Student: The target is a winged helix-turn-helix transcriptional regulator from Leptolyngbyaceae, possibly just one domain, and the binder is a nanobody.

Target: MESLNNDNLLTIDDDSRAKEIQGYEIDQLDLKIIERLQQNGRIAYSDIARSINAPEATIRYRVKRLLDEGIISISAFINTGKVKHENVAYLELEVEPSFLEASLNHLRGMENISYIASVTGEFNLMLEYIYKDSHDLLNFLNILKGNPEVKRLNSRTILKIHKAQYPARVQP

Starting binder: EVQLVESGGGLVQAGESLRLSCAASGSISSNATLGWYRQPPGKQREGVAAIGENGSIDYAESVKGRFAISKANAKNTVYLQMNSLRPEDTAVYYCKVWQGQGIYWGQGTQVTVSS

Folding the sequences together gives this model.
């Protein structure tokens, strides 16, 4: 209310993301739980408890909290080496920095965007768009170009995915 | 389909204030991004302010501290309070809604700031 100048701080950067993680303090028990879930998202809580020598009730509470706070999410991952994957385009955007947060908020809500990151270099945003056909991709590119804050757009159609993993680690 | 109508533009002296309104007809998605843009004489359209679904707000550096964007969800209306106006703020001001696969623009309202 009183600080209109702070409203554009929705721009995501490394410091902002670190503060959000530090706002939910991840302790060593949380890290051990996360490591087991990263290896097997279907691991039983009794197995986690046994492997790290902690009470099962504690594990259950911690996992619920990690999920509720959005620190982790658990889902299935398709092995693209064994089944056909959907069409994916790799896009790089140069977005006017003062409007990066508004752009991110909108793009994060779009169903067919599977990855968004702030990047260094001549572009400041990259994303992966899952498209049904060429018409769908063209329409999305036109939507992006229709935003004056999108100064440049580079598009690459991914021909084949040779490896797809997401090896993120939480720093202590 | 969304139609947007801007109002509140006019001729003012440097240092004065104006409040622009943008009324939207049709359905506005809860995750829409709403914004104000302007086109100064002889220049391309540029962003002024944007407000997202969670209330996040962006401002162009040139207007920070002078302009304030807000919305009234019950009225499907977005506002731009423009204080301490300068001659370089002279432009046609446009409202934009980005939702789903659509970008919708208003017709524009002229703001002229005389020195």
């Amino acid at each position: 209310m009183e600080s209109l100048n702070n409203d554009n701080l929705l721009t995501i950067d490394d410091d902002s993301r670190a503060k959000e993680i530090q706002g939910y303090e991840i302790d060593q028990l949380d890290l051990k739980i996360i490591e087991r879930l990263q290896q097997n998202g279907r691991i039983a809580y009794s197995d986690i408890a046994r492997s790290i020598n902690a009470p099962e009730a504690t594990i259950r509470y911690r996992v619920k909290r990690l999920l509720d706070e959005g620190i982790i999410s658990i889902s299935a991952f398709i092995n693209t080496g064994k089944v056909k994957h959907e069409n994916v385009a790799y896009l790089e955007l140069e977005v006017e920095p003062s409007f990066l947060e508004a752009s991110l908020n909108h793009l994060r809500g779009m169903e067919n965007i599977s990855y968004i990151a702030s990047v260094t270099g001549e572009f400041n945003l990259m994303l992966e768009y899952i498209y049904k056909d060429s018409h769908d991709l063209l329409n999305f590119l036109n939507i992006l170009k229709g935003n004056p804050e999108v100064k440049r757009l580079n598009s690459r159609t991914i021909l084949k995915i040779h490896k797809a993993q997401y090896p993120a680690r939480v720093q202590p | 389909e969304v139609q947007l109508v801007e109002s509140g533009g006019g001729l003012v002296q440097a240092g004065e204030s104006l409040r622009l309104s943008c009324a939207a007809s049709g359905s506005i998605s809860s995750n829409a991004t709403l914004g104000w843009y302007r086109q100064p004489p002889g220049k391309q359209r540029e962003g002024v302010a944007a407000i997202g679904e969670n209330g996040s707000i962006d401002y162009a550096e040139s207007v920070k501290g002078r302009f304030a964007i807000s919305k009234a969800n019950a009225k499907n209306t977005v506002y731009l309070q423009m204080n301490s106006l300068r001659p370089e703020d002279t432009a046609v001001y446009y409202c934009k809604v980005w939702q789903g696969q659509g970008i919708y623009w208003g017709q524009g309202t002229q703001v002229t700031v005389s020195s």

Where do they meet?

Tutor: Mainly on two target helices, carrying Glu101 to Gly109 and Asp136 to Gly146, and their adjoining loops. Numbering runs sequentially along each chain, without an antibody scheme. All structures and binding effects here are computed, not measured.

Student: Take Ser56Arg+Gln101Val. The binder's CDR2 Ser56 hydrogen-bonds to target Asn105; its CDR3 Gln101 bonds to target Asn139 and rests against Ile143. Predicted improvement or regression?

Tutor: A large regression. Arg56 forms a salt bridge with target Glu101 and Val101 keeps Ile143, but both hydrogen bonds go. The pose shifts, costing binder Asp58 its hold on Glu101 and binder Trp98 its contact with Ile143. Those losses probably outweigh the bridge.

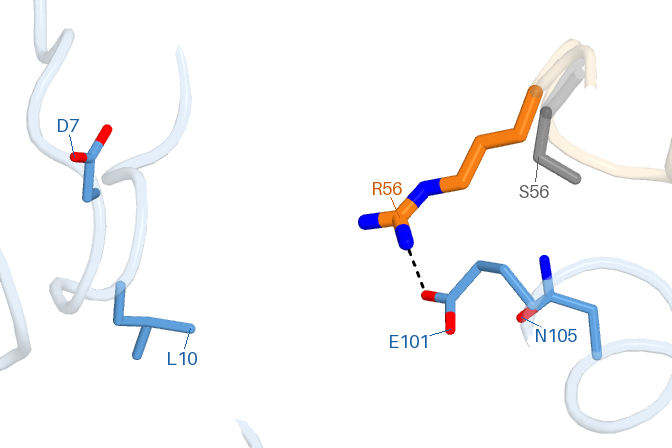
Ser56Arg near target Glu101 and Asn105, with the old side chain gray, the new one orange and target residues blue. In every panel, a dashed line is a polar contact in that particular model; the text follows the consensus of the predictions, so the two can differ.

Student: Would Ser56Asp+Tyr59Phe improve our starting hit? Besides Ser56's bond, CDR2's Tyr59 grazes target Ser98 and Phe99.

Tutor: No, a predicted setback. Phe59 grazes the same pair. Asp56 keeps the Asn105 bond but brings negative charge beside target Glu101, so repulsion is a plausible cause.

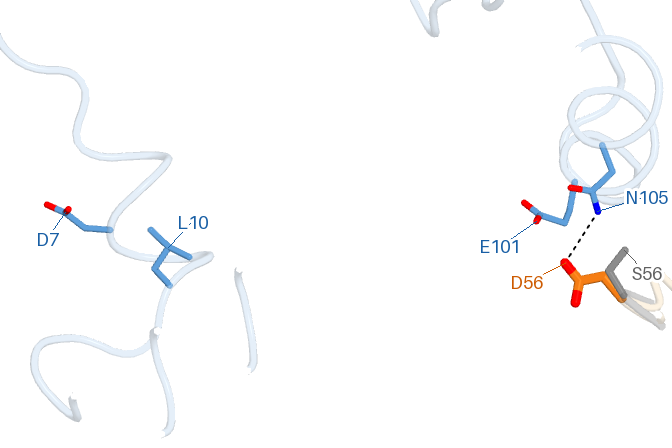
Ser56Asp beside target Glu101 and Asn105.

Student: What would you anticipate from Tyr59Lys+Lys96Arg? CDR3's Lys96 hydrogen-bonds to target Asn147 and forms a salt bridge with Glu149.

Tutor: Essentially no predicted change, though the pose moves. Arg96 preserves both interactions, presumably because it too is long and positive. Lys59 stays peripheral.

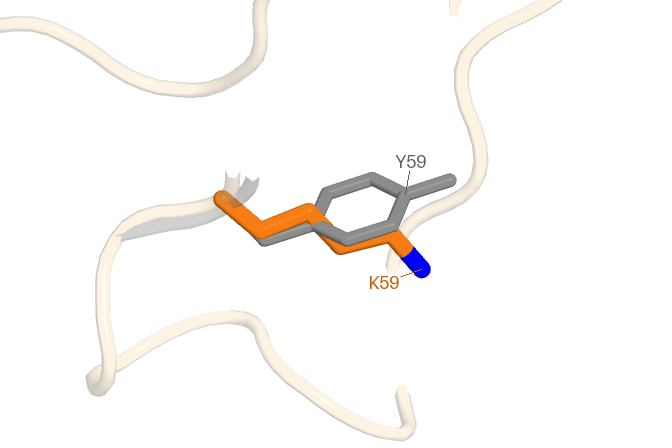
Tyr59Lys, with the old binder overlaid on the new pose and no target residue near enough to draw.

Student: Tighter or looser after Ile57His, at a CDR2 position without steady target contact?

Tutor: Neither, in the model. His57 finds no lasting partner either, which likely explains it.

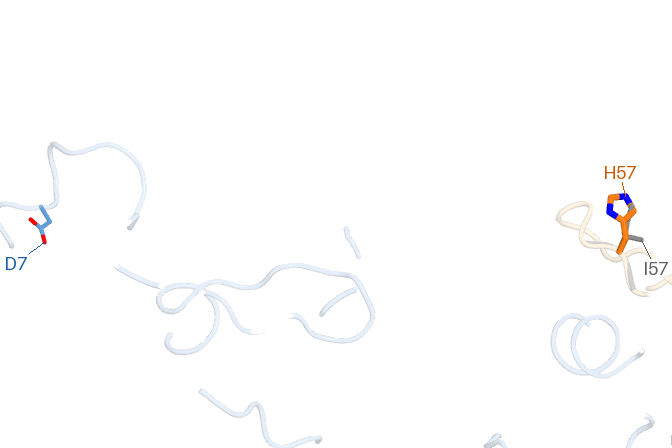
Ile57His with target Asp7.

Student: CDR1's Thr33 brushes target Ala102 and His106. Is Thr33Pro a step forward or back?

Tutor: Far back, by prediction, with no reliable binding pose. Such light contacts don't explain that; proline may distort the backbone or remove a useful hydroxyl.

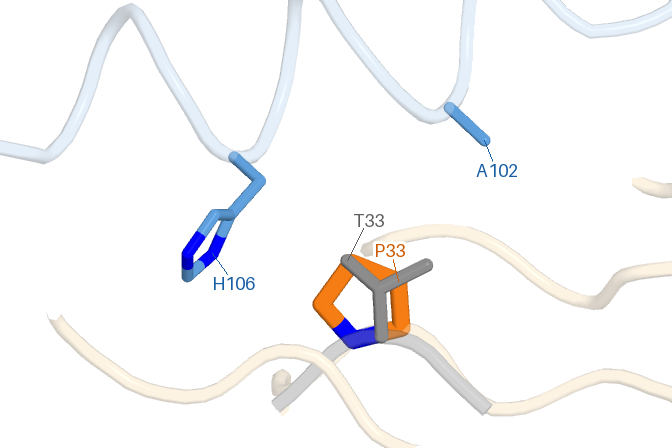
Thr33Pro near target Ala102 and His106.

Student: Would Thr33Glu+Ser56Asp, acidifying those positions facing target His106 and Asn105, help?

Tutor: No, a severe predicted setback, and the placement is uncertain. Asp56 kept a pose earlier, so I suspect Glu33 adds trouble, perhaps by crowding a snug spot.

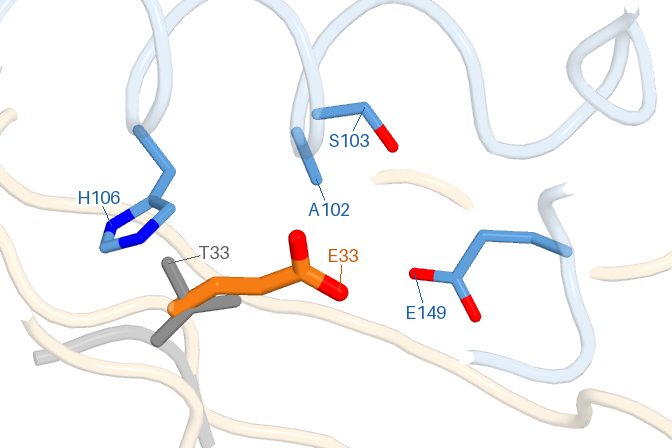
Thr33Glu among target Ala102, Ser103, His106 and Glu149.

Student: What do you expect from Asp58His+Trp98Leu? CDR2's Asp58 lies against target Ser98 and Phe99 and bonds to the backbone of Glu101 and Ala102. CDR3's Trp98 bonds to target His106 and nestles against Leu107, Ile143 and Asn147.

Tutor: A steep computed decline, without a trustworthy pose. Aspartate suits the exposed backbone amides at a helix's start, and leucine lacks tryptophan's broad ring. Either loss could be responsible.

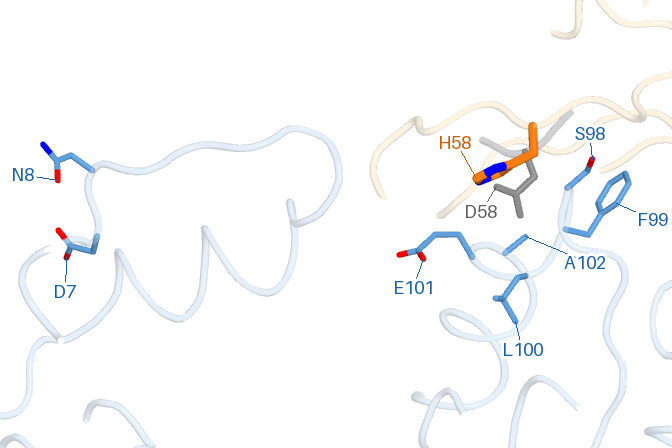
Asp58His beside target Ser98 through Ala102.

Student: Tighter or looser with Lys96Asn+Gln99Leu? Lys96 holds target Asn147 and Glu149, while CDR3's Gln99 skims His106.

Tutor: Predicted much looser, with no convincing placement. Short, neutral asparagine cannot make the salt bridge that arginine preserved. That seems the likelier cause, though Leu99 may contribute.

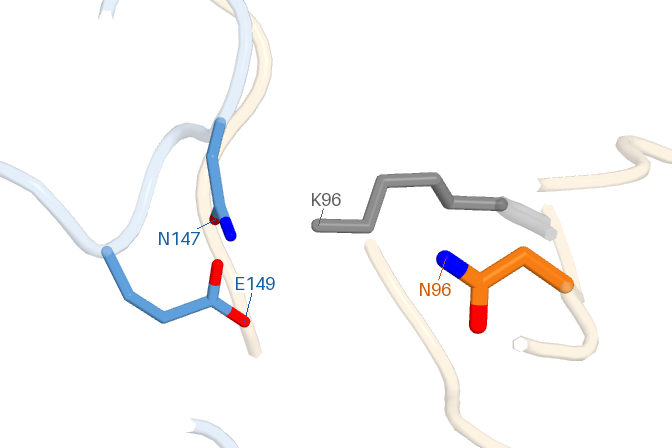
Lys96Asn near target Asn147 and Glu149.

Student: Neither CDR1's Ala32 nor CDR2's Gly52 steadily touches the target. Is Ala32Asn+Gly52Thr an improvement or a regression?

Tutor: A predicted improvement, and this variant becomes the working design. Thr52 settles against target Ala102 and Asn105, Asn32 grazes His106, and binder Asn31 now bonds to target Gly109's backbone. Binder Gln101 loses its contacts here. Fuller coverage of the helix probably compensates, though the swaps' shares are unknown.

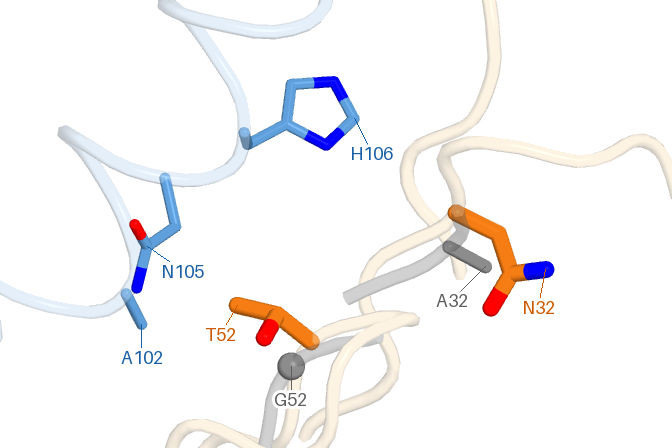
Gly52Thr and Ala32Asn along target Ala102, Asn105 and His106.

Student: Would adding Ser56Val, giving up serine's bond to target Asn105, improve our hit?

Tutor: Yes, the prediction improves, so Val56 joins the working design. It lies against target Glu101 and Asn105. A compact, uncharged branch seems to fit their side-chain stems, and binder Thr52 bonds to Asn105 in this design.

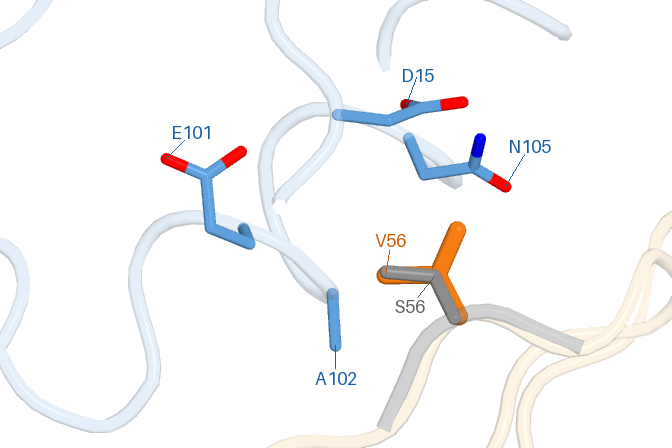
Ser56Val beside target Glu101, Ala102 and Asn105.

Student: What should Gly55Lys do, at a CDR2 position with no lasting contact?

Tutor: Essentially nothing, computationally. Lys55 gains no steady partner and presumably stays in solvent. We keep glycine.

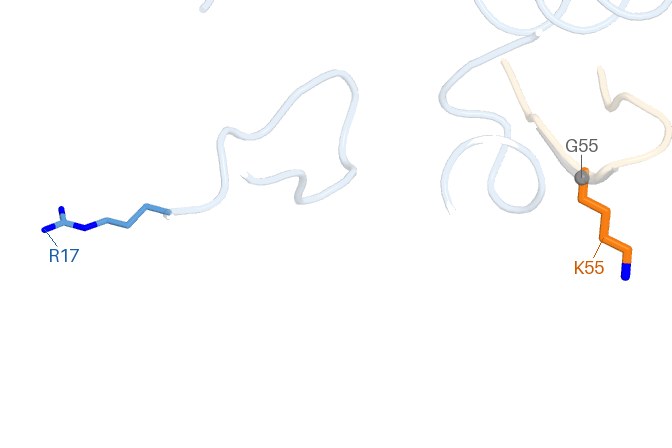
Gly55Lys with target Arg17.

Student: Tighter or looser after Asn31Ala+Thr52Ser? CDR1's Asn31 bonds to the backbone of target His106 and Gly109; Thr52 touches Ala102 and bonds to Asn105.

Tutor: Predicted looser. Ala31 loses its grip, and Ser52 keeps Asn105 but not Ala102. Binder Gly100 gains a backbone bond to His106, while Val56 leaves Asn105 and binder Ile103 leaves target Gly146. Both trimmed side chains may matter.

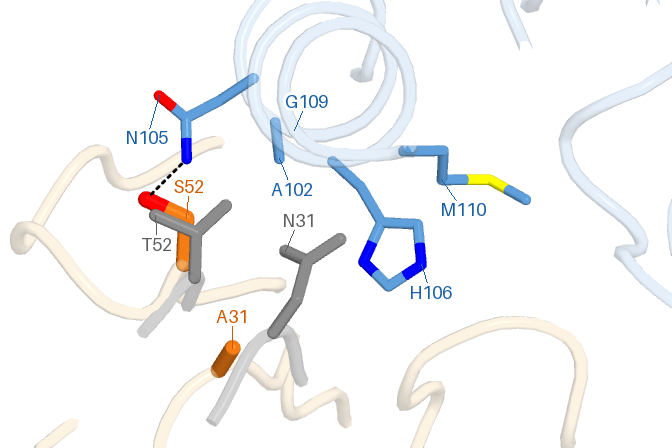
Thr52Ser and Asn31Ala along target Ala102, Asn105, His106 and Gly109.

Student: Does Gln99Ser+Gln101Ile beat the working design? There, binder Gln99 skims target His106, and Gln101 again bonds to Asn139.

Tutor: It is predicted to perform on par, so we keep both glutamines. Ser99 still skims His106, while Ile101 trades hydrogen bonds for hydrophobic contact with target Met110, Phe140 and Ile143. Binder Gly100 bonds to His106, but Trp98 loses Ile143 and Leu144, and Val56 loses Asn105. Gains and losses apparently cancel.

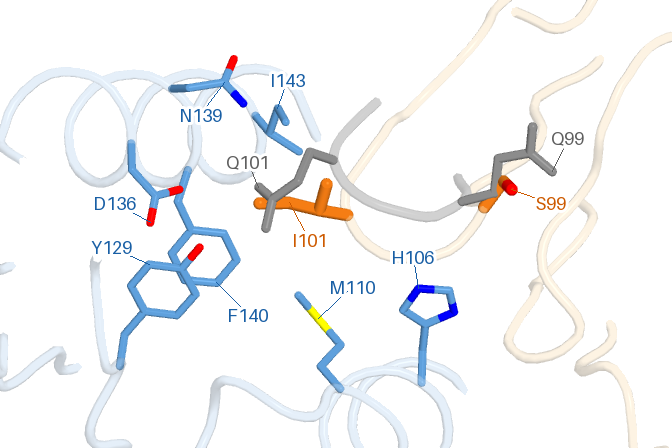
Gln101Ile and Gln99Ser near target His106, Met110, Asn139, Phe140 and Ile143.

Student: Would Asp58Gly+Gln101Ile be an upgrade? It replaces the binder's links to target Asn139 and the Glu101 and Ala102 backbone.

Tutor: No, a predicted setback. Both new residues make only glancing contacts, and binder Ala60 leaves target Phe99, although Val56 reaches Ala102 and Tyr59's backbone bonds to Ser98. Since Ile101 was tolerated earlier, losing aspartate's bonds is the likelier cost.

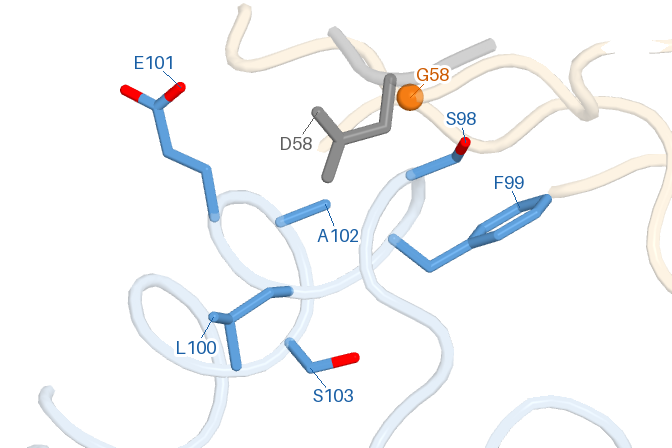
Asp58Gly beside target Ser98 through Ser103.

Student: What do you anticipate from Thr52Val+Val56Thr? Thr52 meets target Ala102 and bonds to Asn105; Val56 meets Glu101 and Asn105.

Tutor: Essentially no predicted change. Both positions keep their neighbors, although the bonds from Thr52 to Asn105 and Asn31 to His106 disappear. The two side chains are similarly shaped, suggesting fit matters more than the hydroxyl.

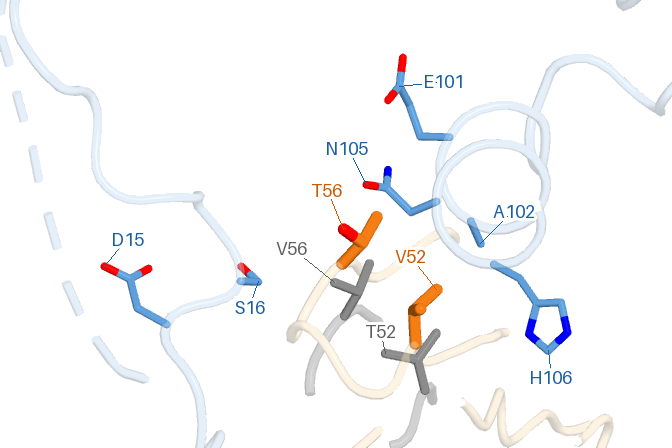
Val56Thr and Thr52Val near target Glu101, Ala102, Asn105 and His106.

Student: Which design comes out best?

Tutor: Ala32Asn+Gly52Thr+Ser56Val, predicted to bind far better than the start, with moderate confidence in its interface.

Final binder: EVQLVESGGGLVQAGESLRLSCAASGSISSNNTLGWYRQPPGKQREGVAAITENGVIDYAESVKGRFAISKANAKNTVYLQMNSLRPEDTAVYYCKVWQGQGIYWGQGTQVTVSS

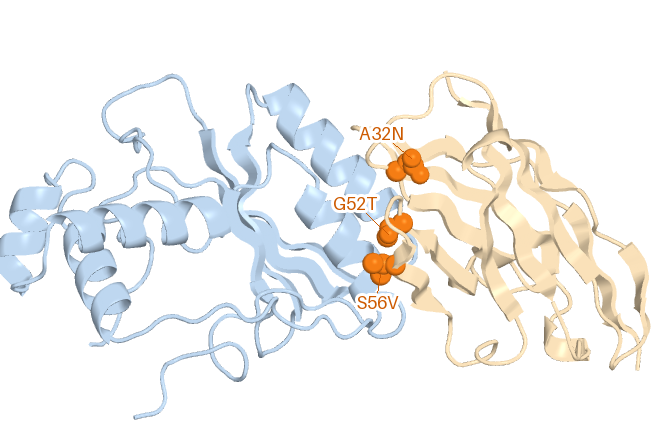
The final complex, with the target pale blue, the binder pale orange and side chains differing from the start as orange spheres.

Student: So what does this target want?

Tutor: The predictions favor small, branched, uncharged side chains at binder positions 52 and 56, along the target's Glu101 to Asn105 stretch. They favor keeping binder Asp58 at that helix's start, Asn31 at its end, Thr33 beside His106, and Trp98 between His106 and Ile143. Binder position 96 appears to need a long positive side chain for target Glu149, while framework Tyr37 and Trp105 cover target Pro148. Binder positions 55, 57, 59, 99 and 101 tolerate some change.

The predictions disfavor proline or glutamate at 33, charge at 56, shrinking 31 and 52 together, and giving up Asp58, Trp98 or the charge at 96. Apart from proline, those warnings rest on paired swaps, so individual blame remains an inference.